# Pairing with a strand edge and covering a helix: a minibinder for a thioesterase family protein

This site poses two chemical problems at once. The edge of a β-strand offers backbone groups that need hydrogen-bond partners, while the helix beside it mixes nonpolar and polar side chains that a binder must cover without leaving buried polar groups unpaired. The target is a thioesterase family protein from Epsilonproteobacteria, possibly a single domain of it, and the binder is a 79-residue minibinder.

Target sequence: MKIRVYYEDVDIGGVVYHSKYLNFCERARSELFFENRKSPVYKEYHFVVKELKASYLKPAFFGDLLEVKTQLQQTKGARIQLLQTVCKDEDPIFKIEIELVCMKGLKPAKIPHYFLEVFDR

Starting binder: GEIEPFTVLVEFELDGVSFSVRIDVRGDVKHLYVRGENGYLTHSLFSAFLARLHEIFAPVNAEVARRRAEVEAADEEEN

Predicted starting complex, target first:
């Protein structure tokens, strides 16, 4: 997924806020579903974050065109582990390892096949 | 072994969410680890978490400022 850095994403010095990389990655996760005519929210099912580990490798600046790549690492029961990499000109600048938990209402639930189909392709 | 010299680990908790932040000597954030202590960071809470970014990084910013001031004071006393 391609993302252009706009004024709302940067501080006075034109440097992307640390939190914005997390937002870019969340958009990319959602876009995987939307591109396949699905949604990250389905019936009473949705995802929550149990844990994330982020590595800030290089800064990004106003006007940069970034690419977020999302890779499935593992699924087990209610849990899904993803690796997301933000690149500028194919150079990694930010990485996140994220563990999501599928919820049905207020309780963890096995991930429906509806969600997993976006990774089969 | 692999050692990351000149980094500092700052740990804190906000609203039941555990944060661990590693910064270098210039104050740049290198790593962020976030974990739900007694549950999960929901999608809606994740958005609220991002909106509270300043509060989340305030302890880190204070530590960076303190270290910078200590270095500057030591340099002045030496001269």
């Amino acid at each position: 997924m391609k993302i252009r850095v706009y004024y709302e994403d940067v501080d006075i010095g034109g440097v992307v806020y640390h939190s914005k990389y997390l937002n870019f990655c969340e958009r990319a996760r959602s876009e995987l579903f939307f591109e396949n005519r699905k949604s990250p929210v389905y019936k009473e099912y949705h995802f929550v974050v149990k844990e994330l580990k982020a590595s800030y490798l290089k800064p990004a600046f106003f006007g940069d065109l970034l690419e977020v790549k999302t890779q499935l690492q593992q699924t087990k029961g209610a849990r899904i582990q993803l690796l997301q990499t933000v690149c500028k000109d194919e150079d990694p600048i930010f990485k996140i390892e994220i563990e999501l938990v599928c919820m049905k209402g207020l309780k963890p639930a096995k991930i429906p096949h509806y969600f997993l189909e976006v990774f089969d392709r | 072994g692999e050692i990351e010299p000149f980094t500092v680990l700052v740990e804190f908790e906000l609203d039941g969410v555990s944060f661990s932040v590693r910064i270098d000597v210039r104050g740049d954030v290198k790593h962020l680890y976030v974990r739900g202590e007694n549950g999960y960071l929901t999608h809606s809470l994740f958005s609220a978490f991002l909106a509270r970014l300043h509060e989340i990084f305030a302890p880190v910013n204070a530590e960076v400022a303190r270290r910078r001031a200590e270095v500057e004071a030591a340099d002045e006393e030496e001269n």

All structures and binding effects here, however plausible, are computed rather than measured.

At the start, the binder's third strand pairs with the target strand from K50 to Y56. The following loop reaches target V48 and V49, and the binder's first helix lies against target H18, S19, L22 and E26. Each mutant is made from, and compared with, the baseline, meaning the best design so far. Replacements always refer to the binder.

## Y40E

Binder Y40 sits in the loop after the third strand, against target V48, K50, V101 and M103. Replacing it with glutamate brings a large gain in predicted affinity, and Y40E enters the baseline.

E40 keeps target V48 and K50, adds V49 and gives up V101 and M103. Farther away, binder K30 gains packing and a hydrogen bond with target H18, binder V29 moves from target H18 and Y56 to L57, and binder Y33 loses its hydrogen bond to target E51. A carboxylate may suit the neighborhood of target K50, but no salt bridge appears, and the distant adjustments could matter as much.

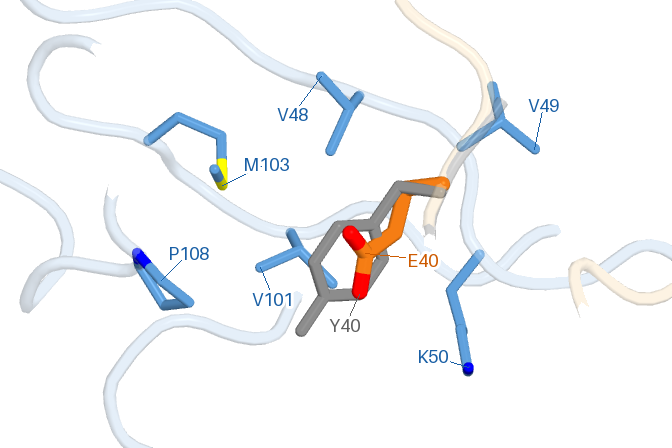
Y40E beside target V48, V49, K50, V101 and M103, with the old side chain gray, the new one orange and target residues blue. These views use one predicted model apiece and draw its polar contacts as dashes; a bond that most other predictions lack is treated as absent in the text.

## K30R

Binder K30, on the third strand, pairs its backbone with target Y56, hydrogen-bonds to target H18 and rests against both. The K30R mutant is predicted to be a worse binder than the baseline, so lysine stays.

Arginine preserves the Y56 contacts but loses H18. Since the charge is unchanged, the likely difficulty is shape: the broad guanidinium group may not fit where lysine meets the histidine.

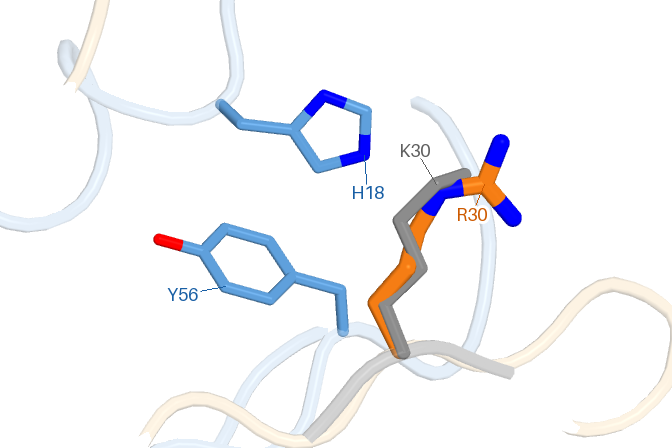
K30R with target H18 and Y56.

## E11R

Binder E11 lies on the first strand and has no lasting contact with the target. With E11R in place, the binder outperforms the baseline in the predictions, and the replacement is carried forward with Y40E.

R11 has no lasting contact either, so the interface does not explain the gain. Reversing the charge might act through long-range electrostatics or the binder's own fold.

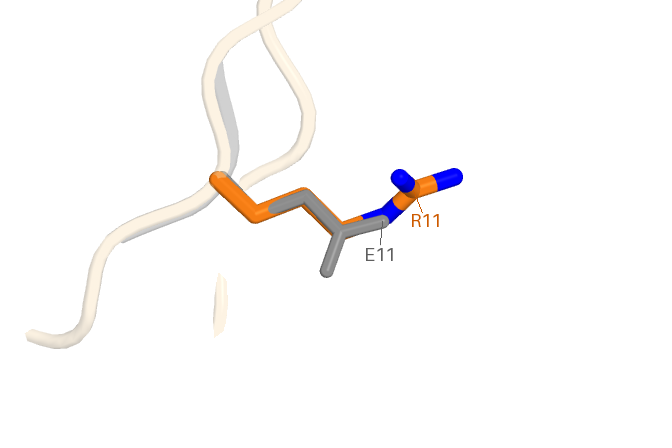
E11R, with no target residue near enough to be drawn.

## V34S

Binder V34, within the pairing strand, meets target L52 through both backbone hydrogen bonding and packing. Against the target, the V34S mutant is predicted to perform far worse than the baseline and is dropped.

Serine holds no stable contact, the binder shifts, and the backbone bond from binder G36 to target K50 disappears, along with packing on target V48 and N23. Valine is nonpolar and favors β-structure, so it probably helps keep this whole stretch aligned.

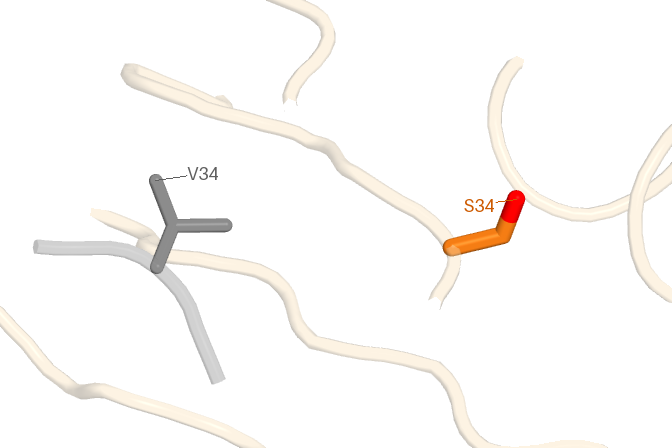
V34S, with the old binder overlaid on the new pose and no target residue close enough to show.

## L50Q

Binder L50, on the first helix, lies against target L22 and N23. Introduced into the binder, L50Q severely compromises predicted affinity, and leucine is retained.

Glutamine still touches L22 and forms a hydrogen bond to N23. Meanwhile, binder F46 moves from target N23 toward V49 and L52, and binder K30 loses target H18. The new bond probably fails to repay the cost of taking an amide out of water and placing it beside a leucine.

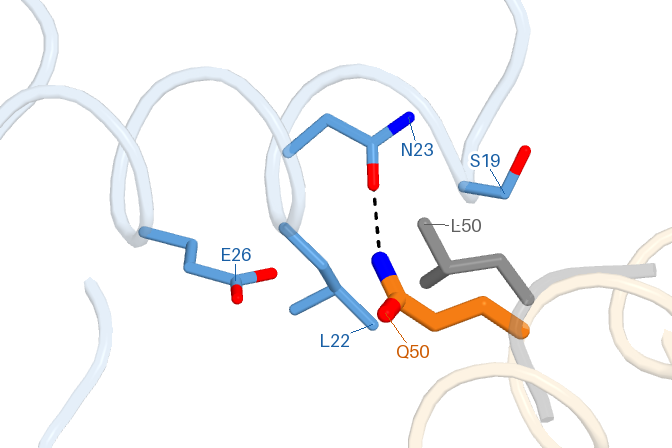
L50Q with target S19, L22, N23 and E26.

## L53W

One helical turn along, binder L53 covers target S19 and L22. Tryptophan here leads to a large loss of predicted affinity, leaving the baseline unchanged.

W53 keeps only S19, and contacts elsewhere with target H18, N23 and V49 are lost. The indole is probably too bulky for the space between the helices and unsettles the surrounding fit.

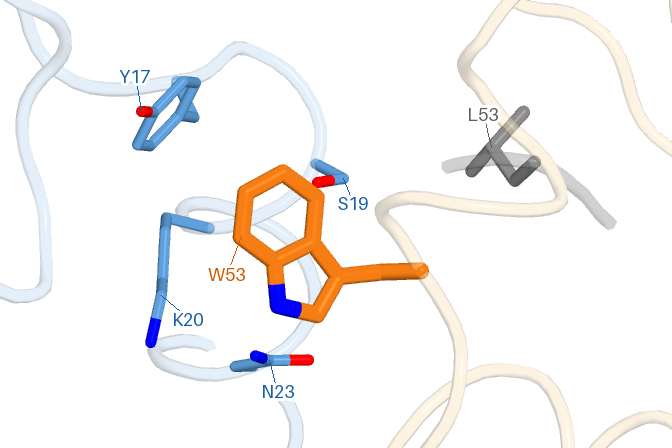
L53W near target Y17, S19, K20 and N23, with the old binder overlaid on the new pose.

## F46K

Binder F46, early in the first helix, rests on target N23 and E26. The F46K mutant is modelled as a far worse binder than the baseline and is set aside.

Lysine could in principle pair with E26, but it finds no steady partner. The binder shifts, and its K30 separates from target H18. A flat ring appears to offer packing that a flexible, charged chain cannot, even against polar residues.

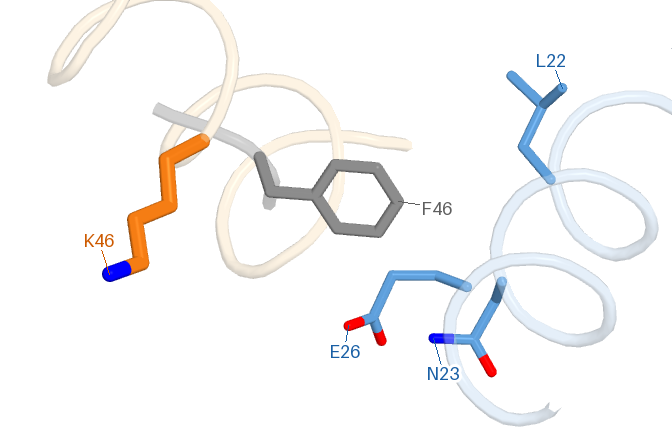
F46K with target L22, N23 and E26.

## L50Y

This mutant puts tyrosine in place of binder L50, the helix residue facing target L22 and N23. With L50Y in place, the binder roughly matches the baseline in predicted binding, and the baseline keeps leucine.

Tyrosine maintains both contacts, though binder F46 loses target N23. Read alongside L50Q, this suggests that the position needs a substantial nonpolar surface and has room for a ring.

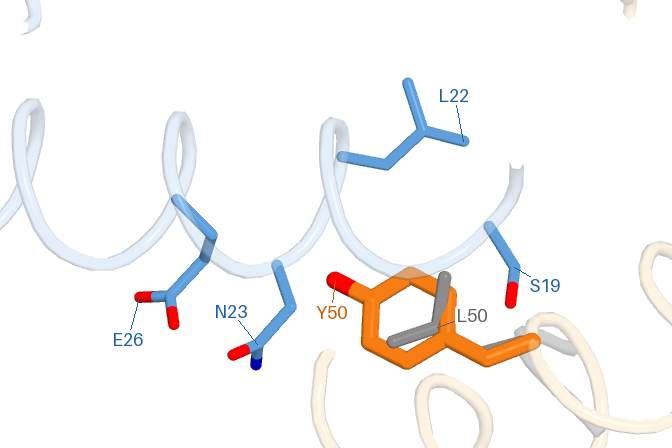
L50Y with target S19, L22, N23 and E26.

## F57H

Binder F57, farther along the helix, sits against target H18 and Y56. Against the target, the F57H mutant is computed to perform far worse than the baseline and is not kept.

Histidine hydrogen-bonds to target D11 and H18, including the H18 backbone, and lies against target D11, Y17 and H18, but it leaves Y56. The likely lesson is that polar bonds, which compete with water, need not make up for lost nonpolar packing.

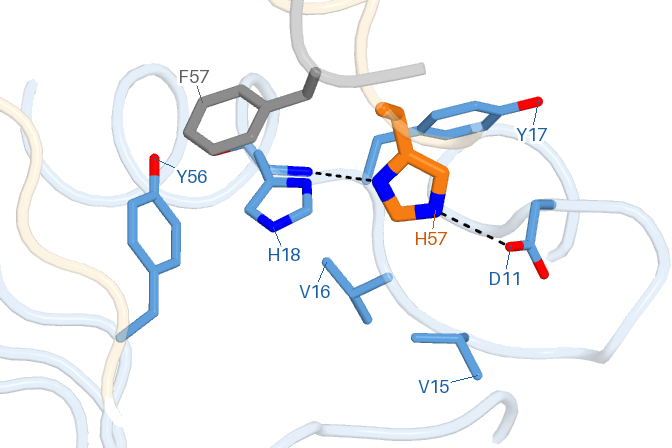
F57H among target D11, Y17, H18 and Y56.

## L41N

Binder L41, in the loop, makes a backbone hydrogen bond to target V49 and also nestles against it. Introducing L41N sharply reduces the expected affinity, so the baseline stands.

The mutant cannot be placed reliably on the target, which leaves its contacts unknown. Asparagine has the same backbone groups, so the leucine side chain plausibly supplies the nonpolar anchoring that positions them.

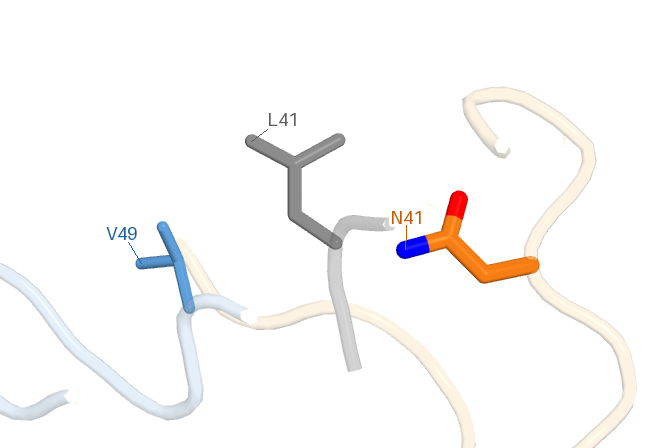
L41N beside target V49, with the mutant overlaid on the earlier design's pose.

## T42L

Next in the loop, binder T42 touches target V48. Changing it to leucine produces a large drop in predicted affinity, and threonine stays.

L42 now lies against target V49 and takes over the backbone bond that binder L41 made to it, while binder E40 loses target V49 and K50. The loop seems to slip by one residue, with the new leucine competing for its neighbor's place.

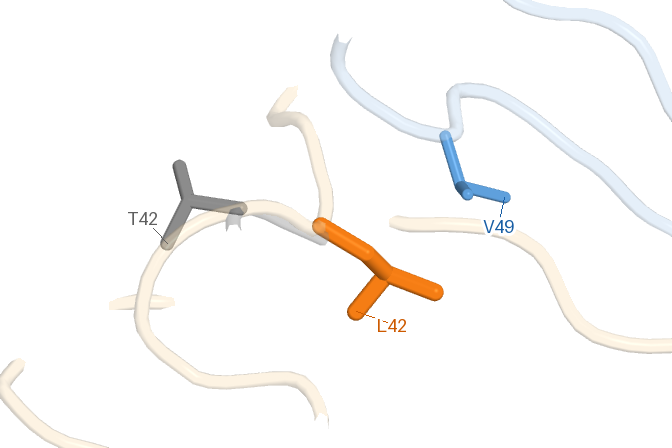
T42L beside target V49, with the old binder overlaid on the new pose.

## K30R with E11R present

Arginine again replaces binder K30, which contacts target H18 and Y56, this time on a baseline that includes E11R. The mutant is predicted to be a far worse binder than that baseline and is discarded.

As before, R30 keeps Y56 and loses H18. A salt bridge forms between binder R35 and target E51, but binder F46 leaves target N23 and E26 for V49 and L52, and binder E40 loses V49. The repeated loss of H18 supports a specific fit for lysine.

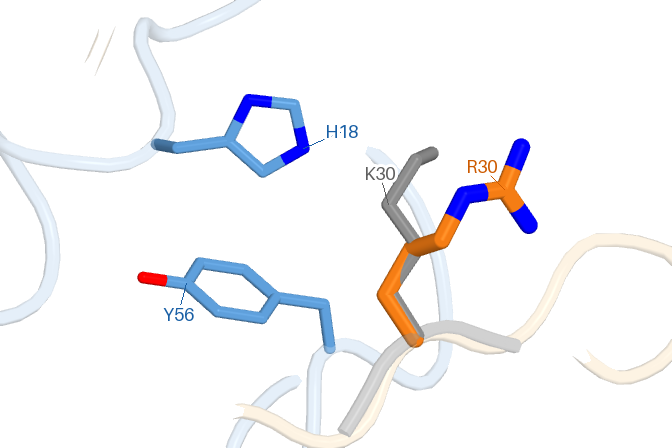
K30R in the binder carrying E11R, with target H18 and Y56.

## L32I

Binder L32, on the third strand, pairs its backbone with target A54 and fits against target L52, A54 and Y56. With L32I in place, the binder falls far below the baseline in modelled binding, so leucine remains.

Isoleucine keeps the backbone bond and the A54 and Y56 packing but no longer reaches L52. In the helix, binder L50 loses target N23 and binder L53 loses target L22. Moving the branch closer to the backbone probably disturbs how the binder's strand and helix sit together on the target.

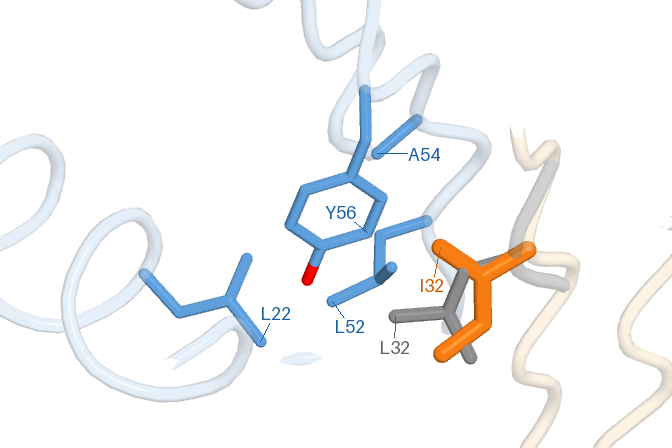
L32I with target L22, L52, A54 and Y56.

## H31D

Binder H31, also on the pairing strand, hydrogen-bonds to target S55. Against the target, the H31D mutant is expected to perform far worse than the baseline and is not adopted.

No dependable bound arrangement emerges, so contacts cannot explain the result. Aspartate may be too short to reach S55, and it is generally a poor strand former.

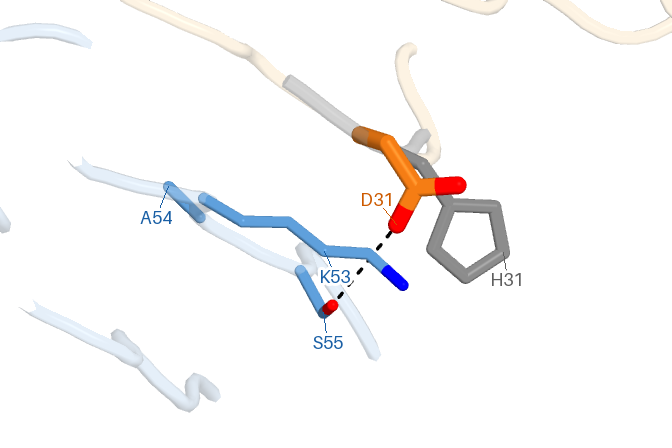
H31D with target K53, A54 and S55.

## F57N

Here asparagine replaces binder F57, the ring that covers target H18 and Y56. Introduced into the binder, F57N greatly weakens predicted affinity, and phenylalanine is retained.

N57 only grazes H18. Binder N61 loses its hydrogen bond to that histidine, and binder L53 comes away from target L22. Together with F57H, this points to a need for a large nonpolar face at this position.

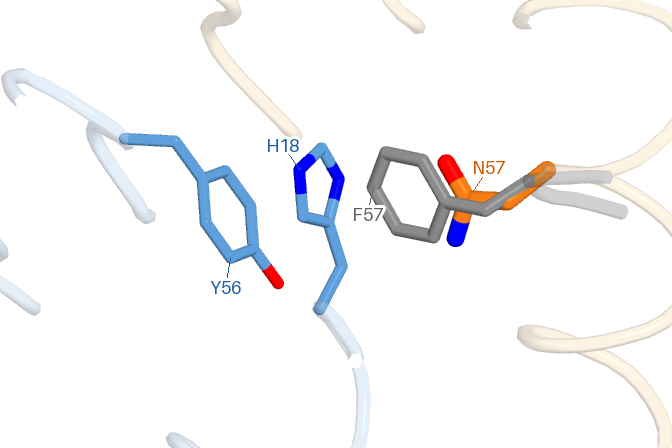
F57N with target H18 and Y56.

## L53F

Phenylalanine replaces binder L53, which lies over target S19 and L22. The result is a large loss in predicted affinity, and the baseline is unchanged.

F53 keeps both contacts and adds target H18, but binder K30 loses its hydrogen bond to H18, and binder F46 loses target N23 and E26. As with tryptophan, an aromatic ring seems to fit here only at its neighbors' expense.

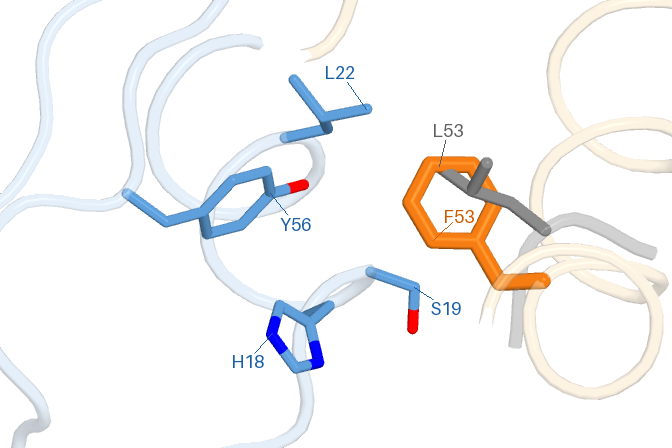
L53F with target H18, S19, L22 and Y56.

## Y40E with E11R, and what the target wants

The best design carries Y40E and E11R. It is predicted to bind far better than the starting binder, and its interface is modelled with confidence.

Final binder: GEIEPFTVLVRFELDGVSFSVRIDVRGDVKHLYVRGENGELTHSLFSAFLARLHEIFAPVNAEVARRRAEVEAADEEEN

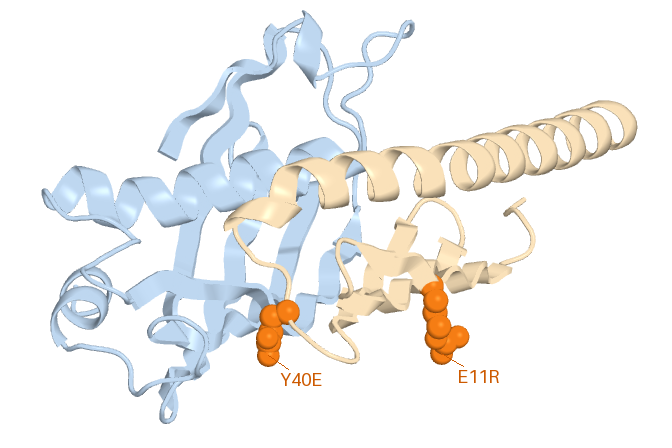
The final complex, with the target pale blue, the binder pale orange and the side chains changed by Y40E and E11R as orange spheres.

The predictions favor a binder that pairs with the target's strand edge, joining the backbones of binder K30, L32, V34, G36 and L41 to target Y56, A54, L52, K50 and V49, respectively. Along that edge they favor nonpolar side chains of particular shape: leucine at binder positions 32 and 41, and valine at 34. The preferred polar residues are lysine at 30 for target H18, histidine at 31 for target S55, glutamate at 40 near target K50, and threonine at 42 beside target V48. Arginine at binder position 11 helps without a direct contact.

On the binder helix, the predictions favor phenylalanine at 46 and 57, leucine at 53, and leucine or tyrosine at 50. They argue against trading this nonpolar cover for hydrogen bonds or charge, putting an aromatic ring at 53, or adding a competing leucine at 42. Even conservative replacements along the pairing strand, such as K30R and L32I, are predicted to cost binding.